# Shaping a minibinder against a UPF0102 protein

A phenylalanine in a loop is the landmark of this site. It has an arginine for a neighbour, and nearby runs a helix that mixes hydrophobic and charged side chains. The target is the UPF0102 protein MM35RIKEN_05680, from Bacillota.

Here is its sequence: MSRSVGTWGEAQVANYLRQKKFRLVAHSYRCRFGEIDLIAMDGNTLCFVEVKTRSNLSVGLPRDYVTAAKRERIRKTALFYLSEKNLDCPVRFDVAEVYRGADGGVARITYMKNAFEVEAN

And here is our starting minibinder, 94 residues long: MSEAEVEEFKRDARKLLAQVDEFAAKALAAEGKDARKYREYKIEAKKAKFTLLLTLEVLQEHAEATGDEKLKREVEEIRRQLRAILRKYPRMTQ

Computed backbone of the complex, before any changes:
């Protein structure tokens, strides 16, 4: 169930990013160090995007944050991705919140550029 | 991290260490003889080295969190072996 909801949310954010002229690079990237929901280019910046799917009933409630443990897993995964692709470009870590309406459609997307920092190297 | 996961990461670390050694040696053998193979082997050696360093970070973090002194020593030994390989092949993993 939660995977199905996350997959829907990732698809919605991917569509949103295409409309914002991001170039989608990867979806559900996984390696032994962790996983990244979406990878996309915003101009020359490679963006590692965490997608959070929320119900419309959670509007106005405190926002979930990315825990320190999750940030570390994302850091290692992003570094592995850069090494595998032999990339040396600016990077950014973004968060997208997708609010699912009662009808199952998208009620709102909140996109937070540079939502958290991770240690390089 | 479970005991089984720790063992998997240790096996991966040892495999990656062997790969750094293998690809660095192959890169050195290809240098000046086959430019395409030289570049390919250097890329593989660099990837193996970087992945090994990440793998050792995971193991080190677990060892510190659990107080596992044996695992700390195993990680230190692998780091020492990696440093020896890098000294033996100084340009092959950069």
């Amino acid at each position: 169930m939660s995977r199905s909801v996350g997959t829907w949310g990732e698809a919605q954010v991917a569509n949103y990013l295409r409309q914002k002229k991001f170039r989608l690079v990867a979806h559900s990237y996984r390696c032994r160090f962790g996983e990244i929901d979406l990878i996309a280019m915003d101009g020359n910046t490679l963006c590692f995007v965490e997608v959070k799917t929320r119900s419309n009933l959670s509007v106005g409630l405190p926002r979930d944050y990315v825990t320190a443990a999750k940030r570390e897993r994302i850091r290692k995964t992003a570094l592995f991705y850069l090494s595998e692709k032999n990339l040396d470009c600016p990077v950014r870590f973004d968060v997208a919140e997708v609010y699912r309406g009662a009808d199952g459609g998208v009620a709102r997307i909140t996109y937070m550029k540079n939502a958290f920092e991770v240690e390089a190297n | 991290m479970s005991e089984a996961e720790v063992e998997e990461f240790k096996r991966d670390a040892r495999k990656l260490l062997a790969q750094v050694d293998e690809f660095a040696a192959k890169a050195l053998a290809a240098e000046g003889k086959d430019a395409r193979k030289y570049r390919e082997y250097k890329i593989e050696a660099k990837k193996a080295k970087f992945t090994l360093l990440l793998t050792l970070e995971v193991l080190q973090e677990h060892a510190e969190a659990t107080g596992d002194e044996k695992l700390k020593r195993e990680v230190e030994e692998i780091r020492r072996q990696l440093r020896a390989i890098l000294r033996k092949y100084p340009r092959m993993t950069q």

Every structure here is computed, and the effect of each change is inferred from those predictions, not measured.

That phenylalanine is the target's Phe33. The binder meets it with Phe9 from its first helix and with Thr51, Leu54 and Val58 from its second, which also lies against the target helix spanning Glu72 to Glu84. We compare each mutant with the parent, meaning the best design so far.

1. We begin with Glu57→Thr in the binder's second helix. The glutamate forms a salt bridge with the target's Arg75, but also sits near the like charge of its Glu72. The mutant is predicted to bind far worse, and no reliable pose emerges. The salt bridge probably outweighs the repulsion, and threonine is also less comfortable in a helix.

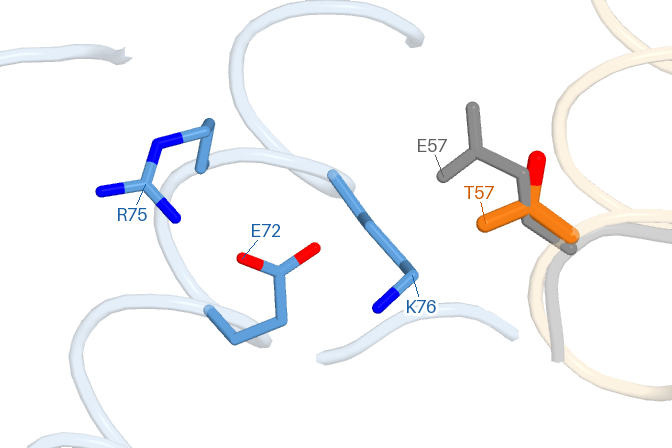
Glu57→Thr, with the old side chain in gray, the new one in orange, and the target's Glu72, Arg75 and Lys76 in blue. Each close-up shows one of several predicted models, with close polar atoms joined by dashes; the text follows the consensus of the predictions, so the two can differ.

2. Thr55→Met lengthens a second-helix residue that only grazes the target's Phe33. This is a poorer predicted binder. Methionine does rest against Phe33, and binder Glu8 gains a salt bridge to target Arg32, but binder Lys47 loses its hydrogen bond to the backbone of target Glu84. The extra bulk may shift how the binder sits.

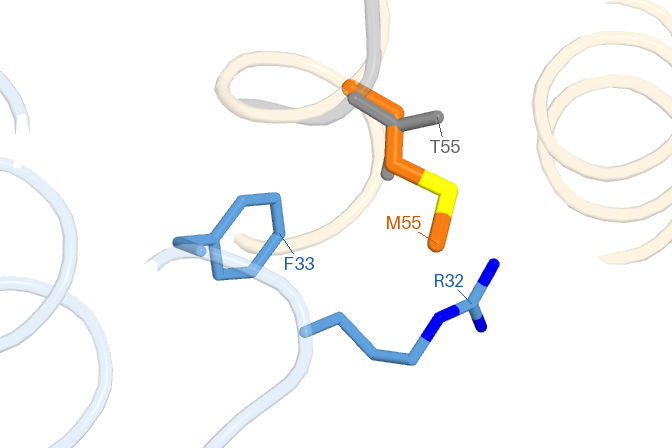
Thr55→Met beside the target's Arg32 and Phe33.

3. Now take Thr51→Val, one turn away, where threonine touches the target's Phe33 and Phe80. Predicted binding is far worse, with no dependable placement of the binder. Valine is nearly the same size but has a methyl in place of the hydroxyl, so the hydroxyl may matter, though the contacts do not show how.

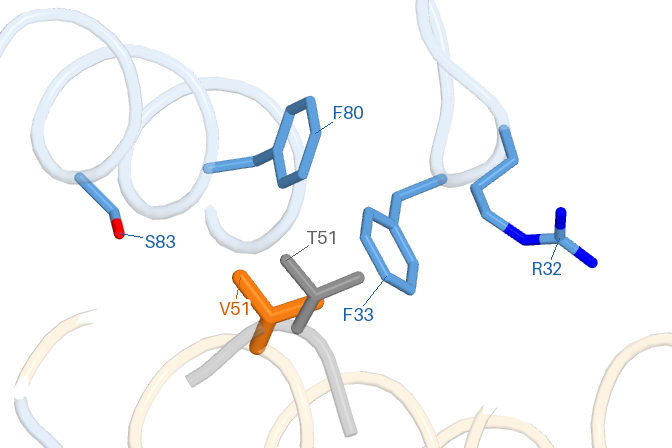
Thr51→Val with the target's Arg32, Phe33, Phe80 and Ser83.

4. Val58→Tyr puts a ring where a compact side chain nestles against the target's Phe33 and Lys76. The result is a far poorer predicted binder. Its pose is uncertain, and a likely explanation is that tyrosine is too large for the space.

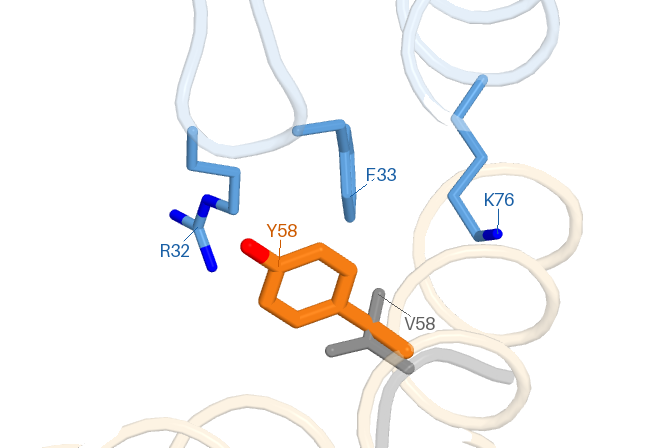
Val58→Tyr near the target's Arg32, Phe33 and Lys76.

5. Further along the second helix comes Ala63→Gly, at a residue with no consistent target contact. The mutant is predicted to bind about as well as the parent. Glycine makes no steady contact either, and any loosening of the helix seems tolerated. The starting design remains our parent.

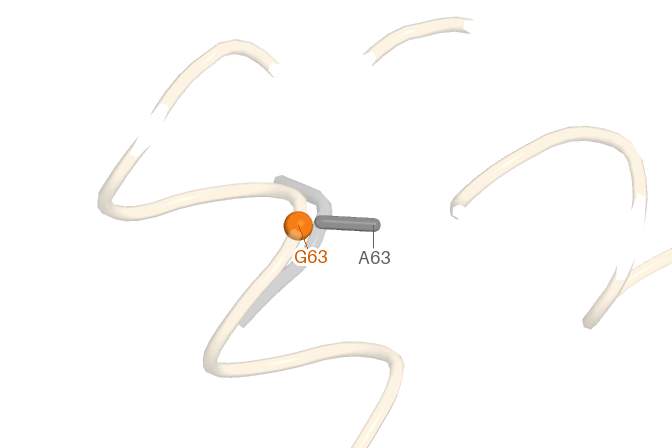
Ala63→Gly, with no target residue close enough to draw.

6. Phe50→Tyr adds a hydroxyl to a second-helix ring that lies against the target's Leu79 and Ser83. This mutant is predicted to bind better, and it becomes the parent. Yet tyrosine only brushes Ser83, and binder Lys47 loses its hydrogen bond to the backbone of target Glu84. The contacts do not explain the gain.

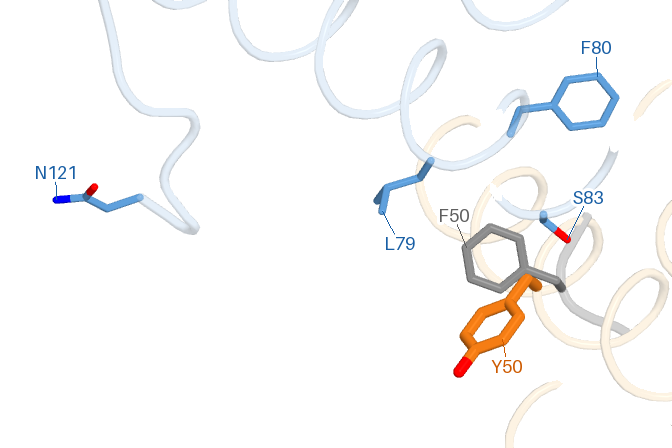
Phe50→Tyr with the target's Leu79, Phe80, Ser83 and Asn121.

7. Over in the first helix, we have Phe9→Trp. In the current parent, this phenylalanine leans on the target's Arg32. We get a better predicted binder and carry the change forward alongside Tyr50. Tryptophan touches both Arg32 and Phe33, so its broader ring probably helps by covering more of the loop.

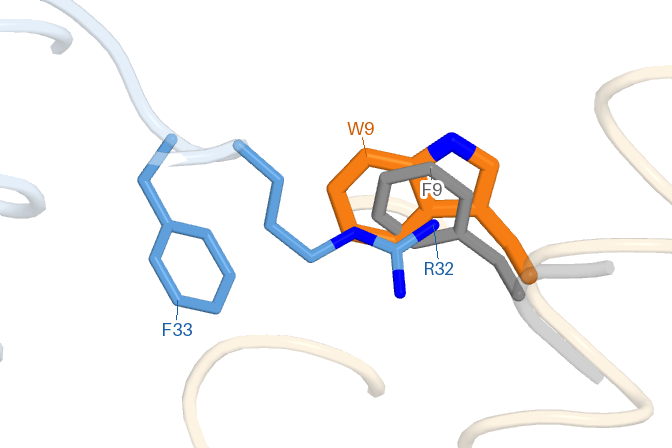
Phe9→Trp beside the target's Arg32 and Phe33.

8. Leu54→Phe takes us to the middle of the interface, where leucine sits among the target's Phe33, Lys76, Leu79 and Phe80. The mutant is predicted to bind far worse and finds no convincing pose. Both side chains are hydrophobic, which suggests a problem of shape: a rigid ring may not fit where branched leucine does.

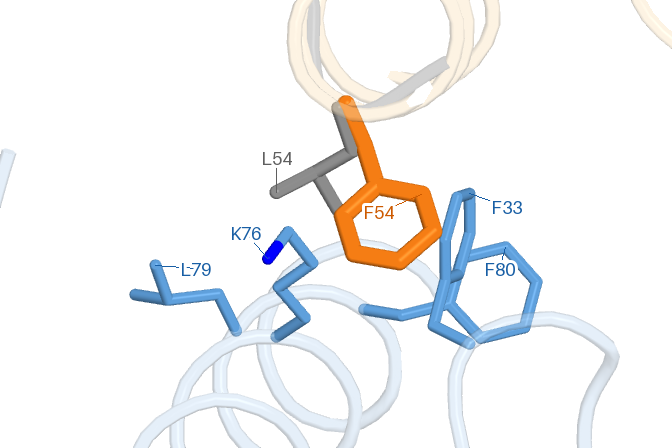
Leu54→Phe laid onto the parent's pose, among the target's Phe33, Lys76, Leu79 and Phe80.

9. Tyr50→Met exchanges the ring that lightly touches the target's Ser83 for a flexible chain. Predicted binding is better, and this mutant, still carrying Trp9, takes over as parent. Methionine settles against Leu79 and Ser83. The original phenylalanine touched both too, so the advantage may lie in how closely methionine adapts to that surface.

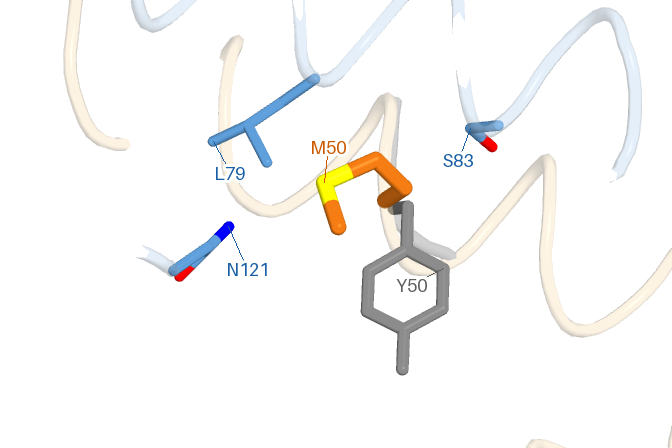
Tyr50→Met with the target's Leu79, Ser83 and Asn121.

10. Lys46→Arg keeps the positive charge on a second-helix residue that just reaches the target's Ser83 and Asn86. Predicted binding is essentially unchanged, so lysine stays. Arginine does form a hydrogen bond to Asn86, but at the rim of an interface, competition from water may leave such a bond worth little.

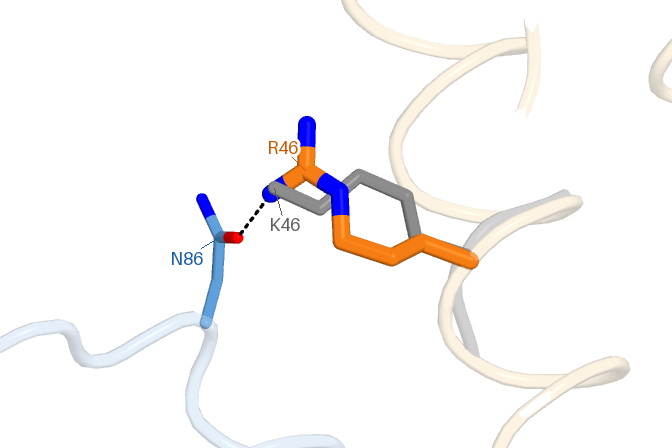
Lys46→Arg beside the target's Asn86.

11. Glu8→Arg reverses a charge in the first helix, where glutamate makes glancing contact with the target's Arg32. The mutant is a comparable predicted binder and is not kept. The new arginine has no lasting target contact, which suggests that this position contributes little with either charge.

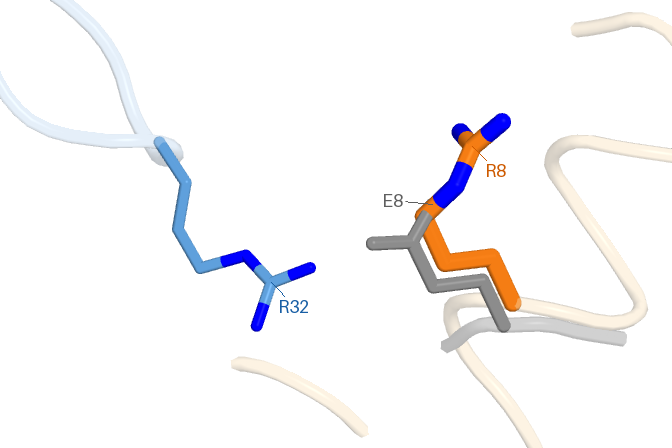
Glu8→Arg with the target's Arg32.

12. Leu54→Phe comes up again, now in the parent carrying Met50. Leucine still contacts the target's Phe33, Lys76, Leu79 and Phe80. Once more we have a far poorer predicted binder with no trustworthy pose. Removing the ring at nearby position 50 apparently makes no room for one here.

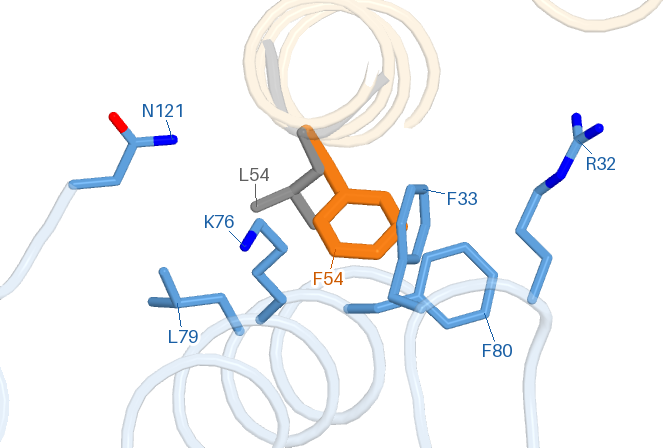
Leu54→Phe laid onto the parent's pose, with the target's Arg32, Phe33, Lys76, Leu79, Phe80 and Asn121.

13. Lys47→Gln removes the charge from a second-helix side chain that lies against the target's Glu84. This one is predicted to bind far worse, even though glutamine makes a hydrogen bond to the backbone of target Ser83. Lysine's long chain and its general attraction to the acidic Glu84 plausibly count for more.

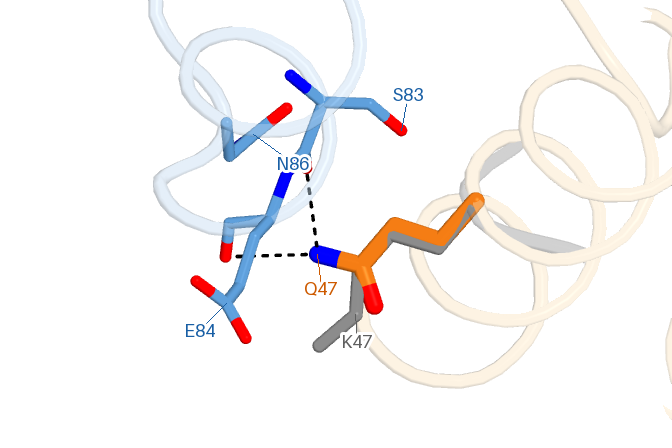
Lys47→Gln near the target's Ser83, Glu84 and Asn86.

14. Asp12→Glu lengthens a first-helix residue that forms a salt bridge with the target's Arg32. Mutant and parent are predicted to bind about equally, and aspartate stays. Glutamate keeps the bridge and adds some packing against Arg32, so either length seems able to deliver the charge.

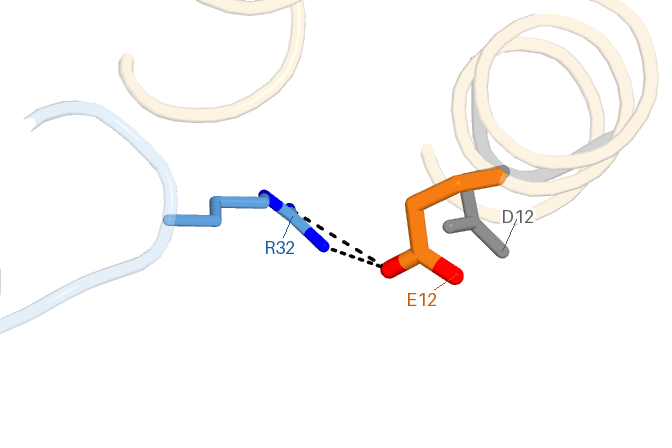
Asp12→Glu beside the target's Arg32.

15. Asp12→Ile replaces that same partner of Arg32 with a branched hydrophobic residue. Predicted binding is far worse, and the binder cannot be placed with confidence. Taken together with the glutamate mutant, this points to the negative charge as the feature that matters.

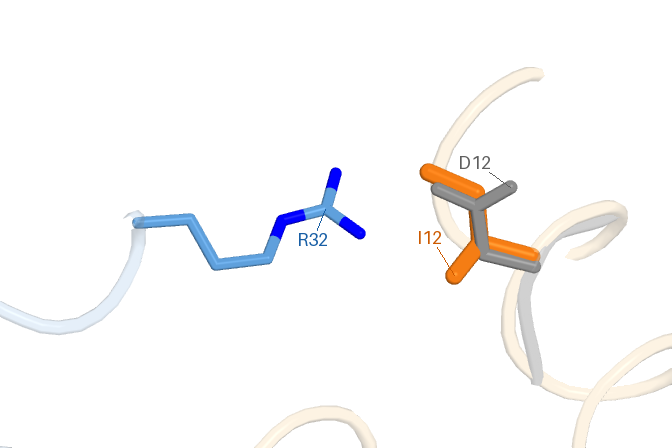
Asp12→Ile laid onto the parent's pose, with the target's Arg32.

16. Glu57→Phe puts a ring in place of the glutamate that pairs with the target's Arg75, close to its Glu72. The mutant is a poorer predicted binder and is set aside. It adopts a different pose, with Phe57 against the target's Thr7, Glu10, Ala11 and His27. As with threonine here, losing the salt bridge probably removes an anchor for the original arrangement.

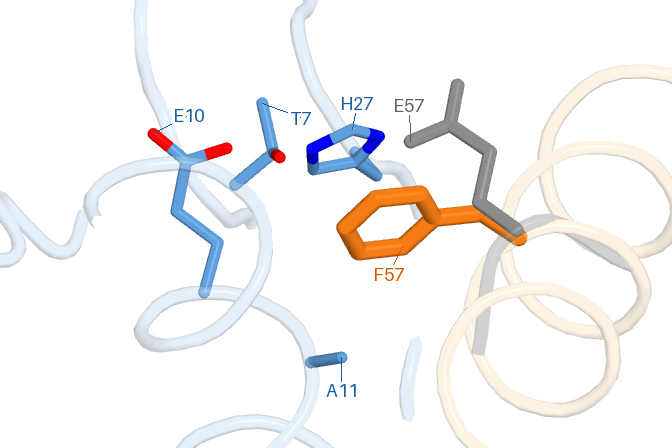
Glu57→Phe, with the parent laid onto the new pose, near the target's Thr7, Glu10, Ala11 and His27.

The best design overall is mutant 9, which differs from the start by Phe9→Trp and Phe50→Met, the latter reached by way of tyrosine. It is predicted to bind far better than the starting design, and its interface is modelled with confidence.

Here is its sequence: MSEAEVEEWKRDARKLLAQVDEFAAKALAAEGKDARKYREYKIEAKKAKMTLLLTLEVLQEHAEATGDEKLKREVEEIRRQLRAILRKYPRMTQ

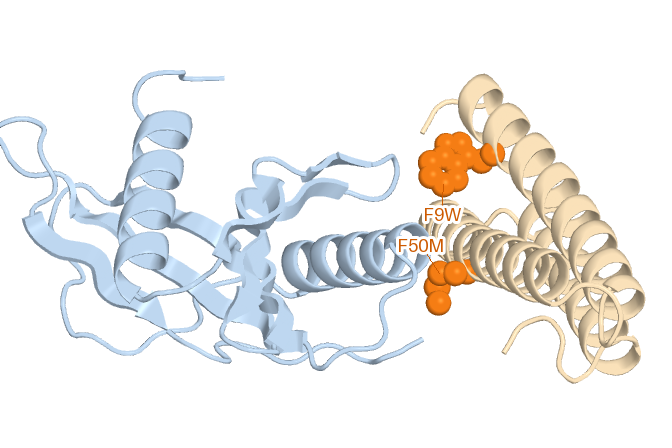
The final complex, with the target in pale blue, the binder in pale orange, and the changed side chains, Trp9 and Met50, as orange spheres.

So what does this target want from a binder? At its Arg32 and Phe33 loop, the predictions favor a broad aromatic side chain, tryptophan, at binder position 9, and an acid of either length at position 12. In the centre, they favor the modestly sized Thr51, Leu54 and Val58 around target Phe33, with methionine, the best of the three residues seen at position 50, against target Leu79 and Ser83.

Along the target helix, they favor keeping binder Lys47 beside Glu84 and binder Glu57 paired with Arg75. Binder Glu61 also forms a salt bridge with Lys76, and binder Ile43 touches Asn86, though neither position was varied. The changes tried at positions 8, 46 and 63 make little difference.

The predictions argue against rings at positions 54 and 58, methionine at 55, valine at 51, and giving up the charge at 12, 47 or 57. An added contact alone is no promise of better predicted binding: the gains here come from adjusting the flanks while leaving the centre and those charged partners in place.